Researcher: The target is subunit IIA of the PTS cellobiose transporter from Vibrionaceae, possibly just one domain of it.

Its sequence is: MDHAQYEEYVMTLIVQAGQCRSMLMTAIREAKQGNFDAADTLVAQAKEALKDAHHIQTQLIEYDEGEGKLPVHIVMVHAQDHLMNAVLLMDLAGEIIDLRRVTQQ

The starting design, a minibinder of 85 residues, is: SSEERLAAVKRRLREVAREAVRILQELRDQGDPDLAFITASDATGAMVEAVERSARNLEEYAEALAGYREIIAELFRLYRERRAQ

This is the structural model for those sequences.
């Protein structure tokens, strides 16, 4: 993995995590309004964005193998922070939407 | 009209892009390109979220989502140029 490829992966992590977060927050807002088909569509789209980010994360982990082969910069840490927030939000969004579905319908 | 609303969303996203680039360049000139990128990308997220919250349909939302991706990609290209120096 060269430096340019690594930086492209970092950028893609940031974008995918941000888009995942946006889709999940919007899905929750749709569920609040009773638009559960739209909410479900947005959750499915968010899962695809998260899946892409996990694929990149897996490749970075496999390359590094715990040997510190990849430089860890503050921007990479920031990307990982956003990714982990998106992972947690995925779980919470599902619970929130399910609660709205059973109490508003 | 729905065409007028979509055009307004696109104008807001162009304004977000200009502001995000301005933030990046101004902070980068103060000497920390990593902090500049983090600050500009987080500001982009907040500004685009405001556009997303005002969306009245899936087309307007999809435009904001695409705009977010394009703006972050542009900020990252500018960030990489600074770091390569």
């Amino acid at each position: 993995m060269d430096h340019a490829q690594y930086e492209e992966y970092v950028m893609t992590l940031i974008v995918q995590a941000g888009q995942c977060r946006s889709m999940l927050m919007t899905a929750i807002r749709e569920a609040k309004q009773g638009n559960f088909d739209a909410a479900d569509t947005l959750v499915a789209q968010a899962k695809e964005a998260l899946k892409d980010a996990h694929h990149i994360q897996t490749q970075l982990i496999e390359y590094d193998e715990g040997e510190g082969k990849l430089p860890v910069h503050i921007v990479m840490v920031h990307a990982q922070d956003h990714l982990m927030n998106a992972v947690l939000l995925m779980d919470l969004a599902g619970e929130i939407i399910d609660l709205r579905r059973v109490t508003q319908q | 009209s729905s065409e007028e609303r979509l055009a307004a969303v696109k104008r807001r996203l162009r304004e977000v892009a200009r502001e995000a680039v301005r933030i990046l360049q101004e902070l980068r000139d103060q000497g920390d390109p990593d902090l500049a990128f983090i600050t500009a990308s987080d500001a982009t997220g907040a500004m685009v979220e405001a556009v997303e919250r005002s969306a009245r349909n899936l087309e307007e939302y999809a435009e904001a989502l695409a705009g977010y991706r394009e703006i972050i990609a542009e900020l990252f290209r500018l960030y990489r140029e600074r770091r390569a120096q």

What is the site like?

Modeller: It is a helical surface mixing nonpolar target residues, such as M11, V15 and V75, with polar and charged ones, such as S22, R29 and H82. All structures and binding effects here come from computation, not measurement. Each mutant is built on and compared with the reference, the best design so far.

Researcher: What does R69F do, in the binder's helix 3?

Modeller: It is predicted to be harmful. An aromatic ring replaces a positive charge, but neither design has a reliable placement on the target, so contacts cannot say why.

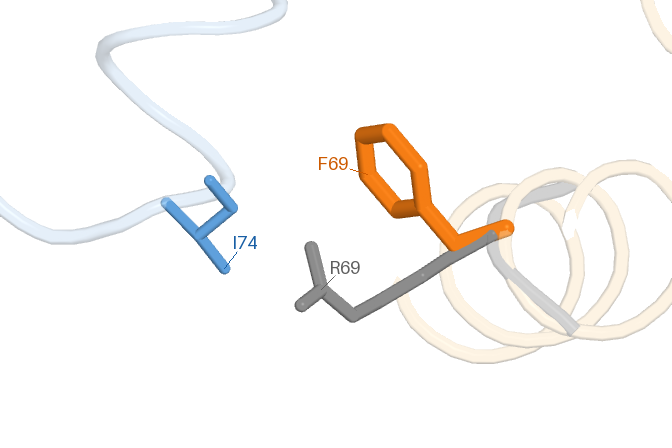
R69F near target I74, with the old binder laid onto the new pose, the old side chain gray, the new one orange and the target blue. Only one of the repeated predictions is pictured each time, with dashes for its possible hydrogen bonds; the text follows the consensus of the predictions, so the two can differ.

Researcher: And D42N with E52Y, both in helix 2?

Modeller: That mutant is inferior by the score. It removes two negative charges, but the binding geometry remains uncertain, and neither substitution can be blamed alone.

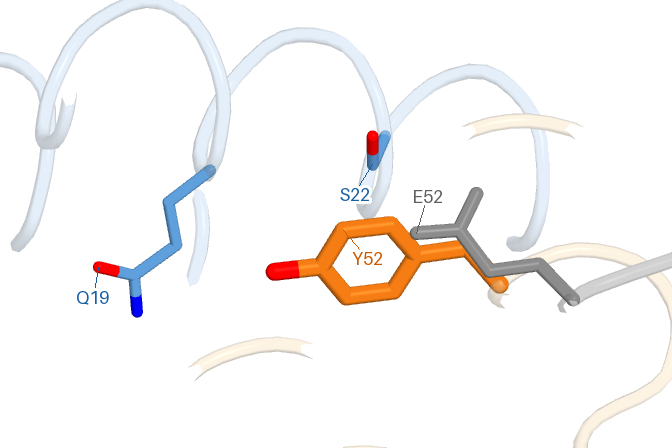
E52Y with target Q19 and S22.

Researcher: What about F37Y, in the same helix?

Modeller: A weaker binder is expected. The ring gains only a hydroxyl, and without a trustworthy pose its cost is unexplained.

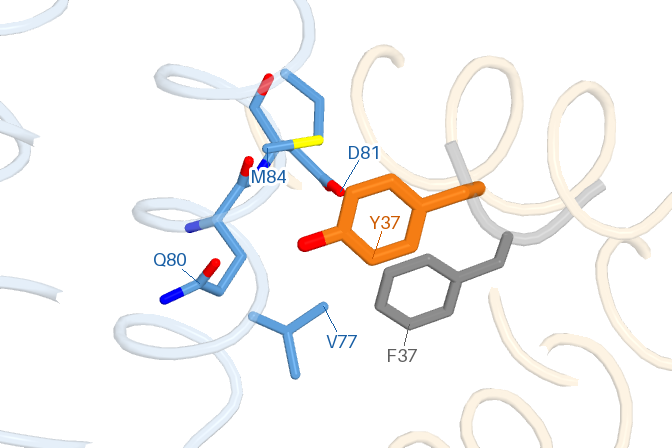
F37Y near target V77, Q80, D81 and M84, with the old binder laid onto the new pose.

Researcher: How does Y68F fare, in helix 3?

Modeller: It is predicted to be harmless, ranking about level with the start, which remains the reference. With or without this hydroxyl, the binder's placement is unresolved.

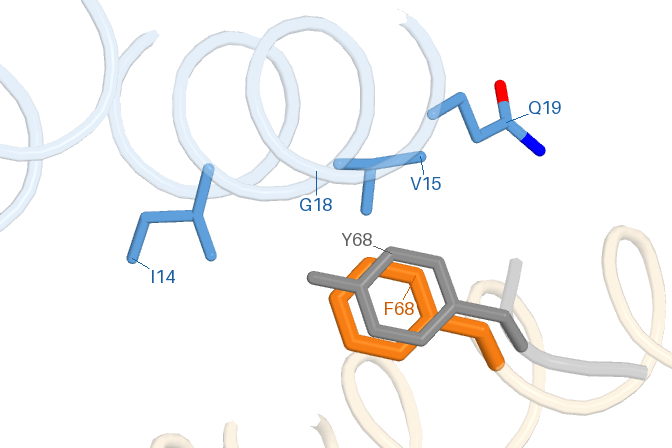
Y68F with target I14, V15, G18 and Q19.

Researcher: And F76M, further along that helix?

Modeller: By the score, it is inferior. A flexible chain replaces a rigid ring, though neither complex is defined well enough to supply a reason.

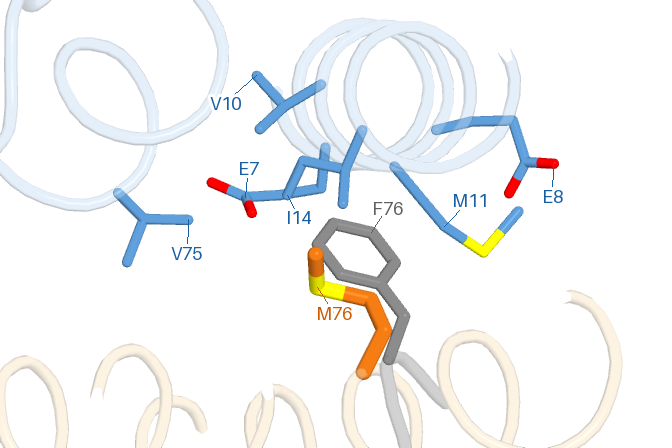
F76M with target E7, V10, M11 and V75.

Researcher: What happens with R69K?

Modeller: This mutant is superior by the score and becomes the reference. The binder now adopts a credible pose, with its K69 against target V15. Lysine keeps the charge that phenylalanine removes and has a smaller tip than arginine, so a slim, positive side chain may suit this spot.

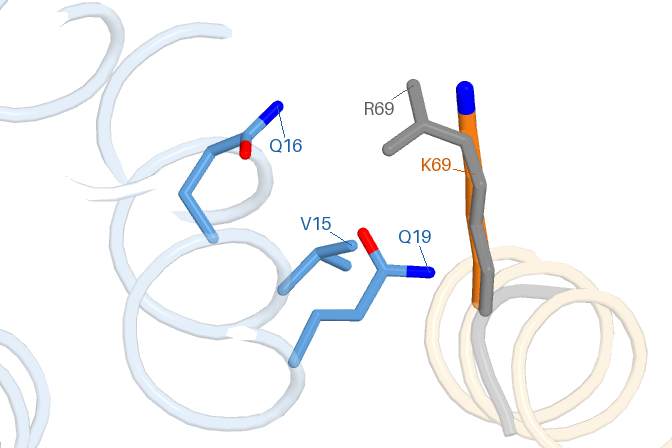
R69K with target V15, Q16 and Q19.

Researcher: What does R80Q do, late in helix 3?

Modeller: It is predicted to be very harmful. Binder R80 rests against target E7, and with glutamine the whole pose becomes uncertain. Losing a positive charge beside that acidic residue is a plausible cause.

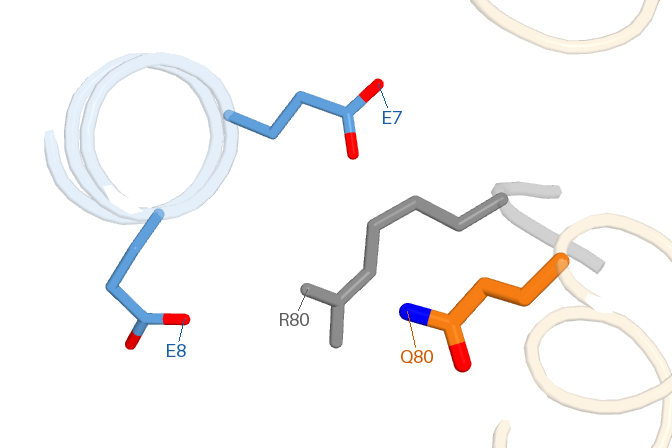
R80Q near target E7 and E8, with the mutant laid onto the earlier pose.

Researcher: How about E52L together with F76W?

Modeller: The pair is expected to give a stronger binder, and both are carried forward. Binder E52 hydrogen-bonds to target S22, whereas L52 packs against it. Binder W76 keeps the phenylalanine's contacts with target E7, V10 and M11, and its larger ring also reaches V75.

Elsewhere, binder L58 gains contact with target T41 and L42, while binder Y61 leaves target S22 and M23 and hydrogen-bonds to E30. Broader nonpolar packing may explain the gain, but the credit cannot be divided between the substitutions.

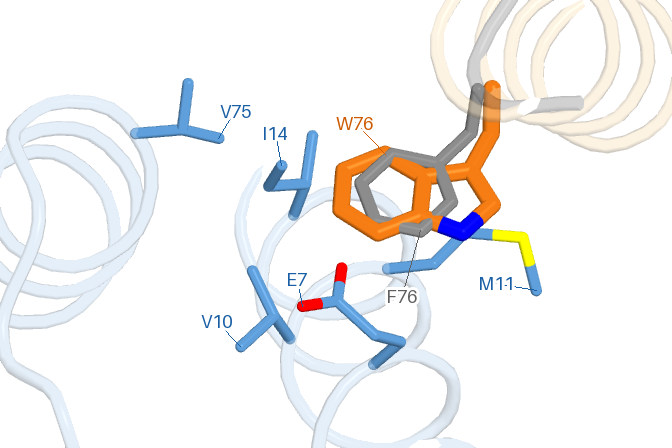
F76W with target E7, V10, M11, I14 and V75.

Researcher: What comes of Y68I?

Modeller: Binding is predicted to weaken. Binder Y68 lies across target V15, G18 and Q19, while isoleucine retains only Q19. Binder L65 and I72 pick up target S22 and I14 respectively, but binder R53 stops packing against target R29. Since phenylalanine is tolerated in the starting design, the ring probably matters, perhaps by covering the space over the target's glycine.

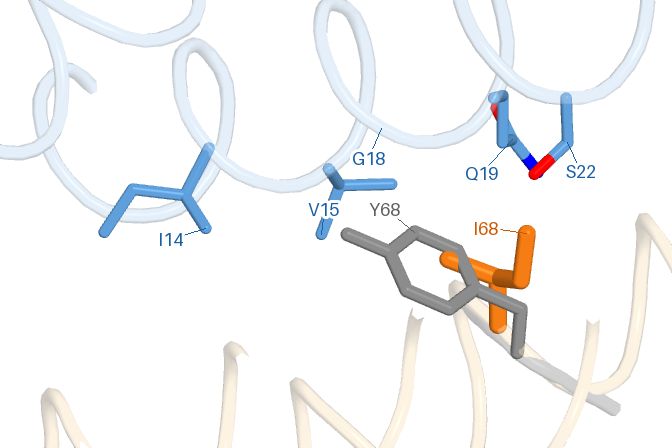
Y68I with target I14, V15, G18, Q19 and S22.

Researcher: And D42E, in helix 2?

Modeller: It is far inferior by the score. Binder D42 hydrogen-bonds to target H78 and H82; glutamate keeps the H82 bond but merely rests against H78. The charge is unchanged, which suggests that the extra length fits poorly.

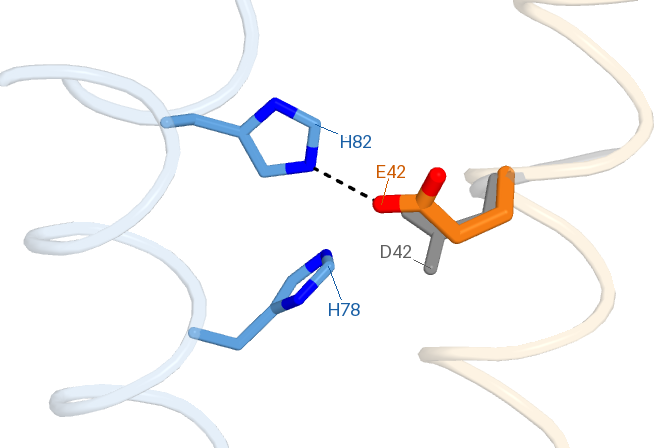
D42E with target H78 and H82.

Researcher: What about E49W, two turns along?

Modeller: A much weaker binder is expected. Binder E49 forms a salt bridge with target R29, and the tryptophan mutant has no dependable placement. The lost charge pairing, the added bulk or both could be responsible.

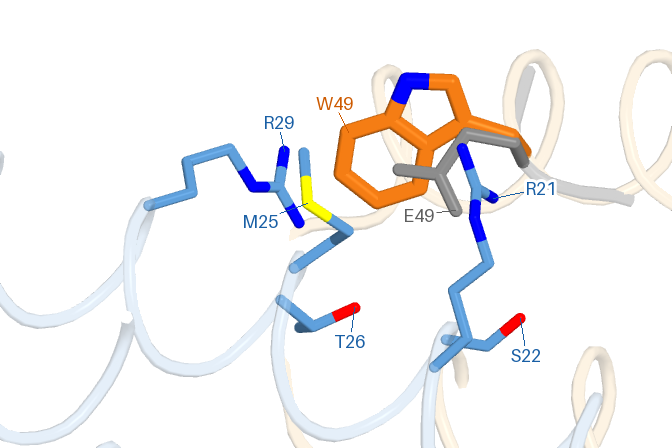
E49W with target R21, S22, M25, T26 and R29.

Researcher: How do K69L and W76L fare together?

Modeller: They are predicted to be very harmful. In the reference, binder K69 meets target V15, and binder W76 covers target E7, V10, M11 and V75. With the leucines, no convincing pose remains. One removes a charge and the other a broad ring, and their effects cannot be separated.

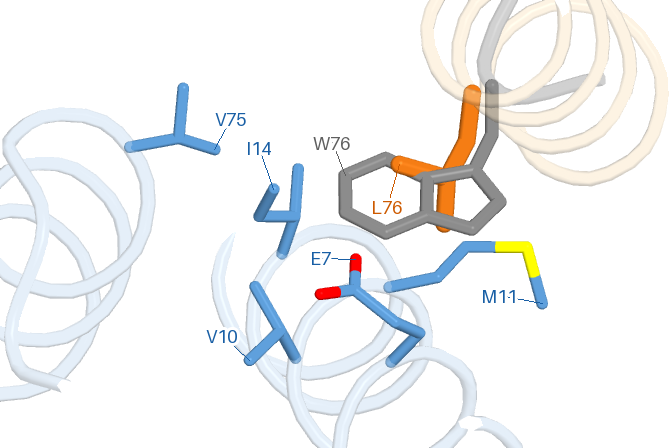
W76L near target E7, V10, M11, I14 and V75, with the mutant laid onto the earlier pose.

Researcher: What does G45D do, in helix 2?

Modeller: It is predicted to be helpful, and this mutant becomes the reference. Binder G45 has no consistent contact, while aspartate just grazes target R21 and H82. Binder W76 also gains target I14. Attraction to the arginine may contribute, as may a steadier helix without glycine. Binder D42 loses its hydrogen bond to target H78, so that bond appears dispensable here.

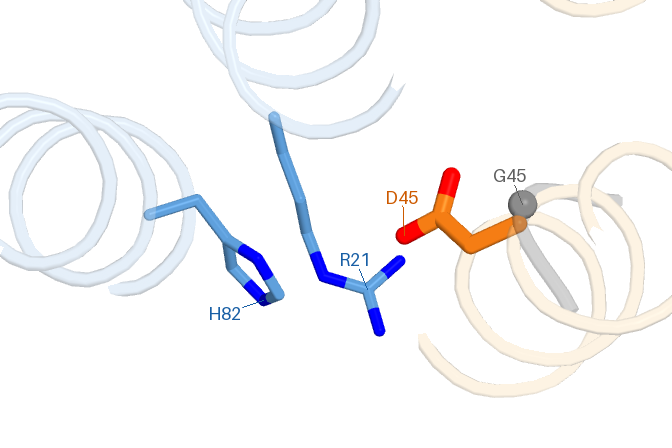
G45D with target R21 and H82.

Researcher: And Y61R with W76R, both in helix 3?

Modeller: By the score, that mutant is far inferior. Binder Y61 lies against target T26, E30 and L42 and hydrogen-bonds to E30, while binder W76 covers the mostly nonpolar patch around target M11. With the arginines, the placement becomes doubtful. Flexible, charged chains probably replace that ring packing poorly, though either substitution could dominate.

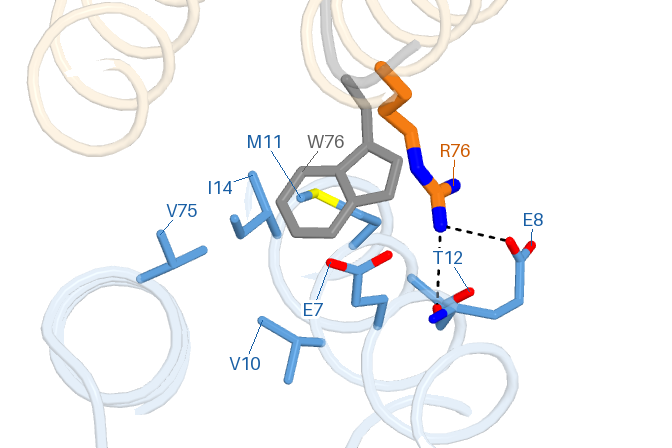
W76R with target E7, V10, M11, I14 and V75.

Researcher: What happens with R53Q, in helix 2?

Modeller: The mutant is expected to be a weaker binder. Binder R53 packs against target R29 despite their like charges. Glutamine keeps the contact and should relieve the repulsion, so the contacts do not explain this result.

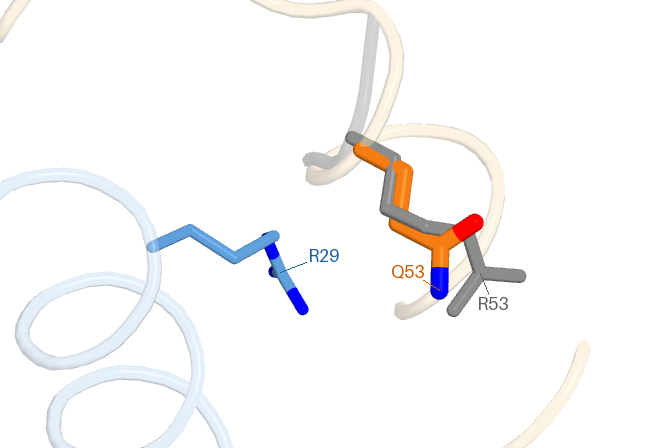
R53Q with target R29.

Researcher: How about A73E, in helix 3?

Modeller: It is superior by the score and is kept. Binder A73 only brushes target M11, whereas glutamate packs against it. Methionine is uncharged, so the benefit may come from the longer side chain's reach.

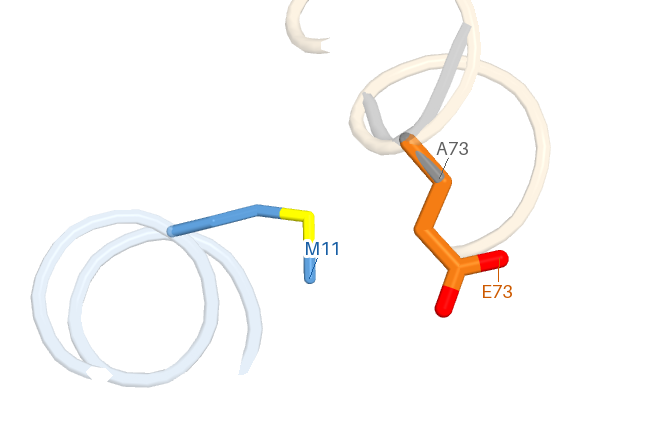
A73E with target M11.

Researcher: Which design is best overall?

Modeller: The one carrying G45D, E52L, R69K, A73E and F76W. It is far superior to the start by the score, and its interface is predicted with confidence.

Its sequence is: SSEERLAAVKRRLREVAREAVRILQELRDQGDPDLAFITASDATDAMVEAVLRSARNLEEYAEALAGYKEIIEELWRLYRERRAQ

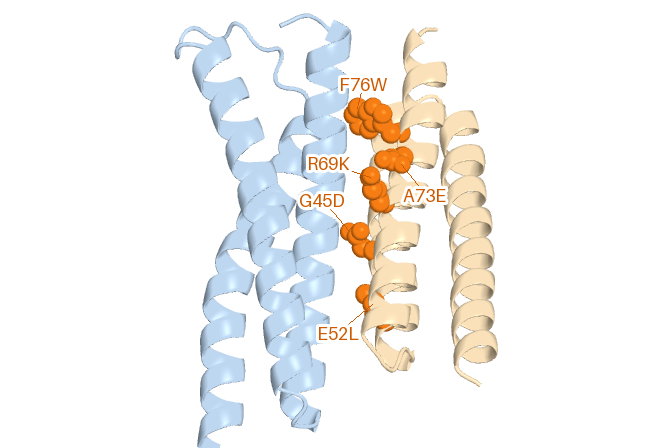
The final complex, with the target pale blue, the binder pale orange and side chains that differ from the start as orange spheres.

Researcher: What does this target want from a binder?

Modeller: Along the binder's helix 3, the predictions favor broad rings: W76 on the patch around target V10, M11, I14 and V75, Y68 across target V15, G18 and Q19, and Y61 by target T26, E30 and L42. The support for W76 and Y61 comes from paired substitutions. They also favor binder K69 at target V15, binder E73 at target M11, and keeping binder R80.

On helix 2, they favor acidic side chains facing the target's arginines and histidines. Binder E49 forms salt bridges with target R21 and R29 in the final model, and short aspartates suit binder positions 42 and 45. Binder D34, F37 and I38 pack around target V75, and binder L52 meets target S22.

The predictions disfavor lengthening binder D42, putting tryptophan at 49, swapping the ring at 68 for isoleucine, or replacing R53 or R80 with glutamine. Every mutant without a ring at binder position 76 also ranks lower. Even at equal charge, the side chain's shape appears to matter, as R69K and D42E suggest.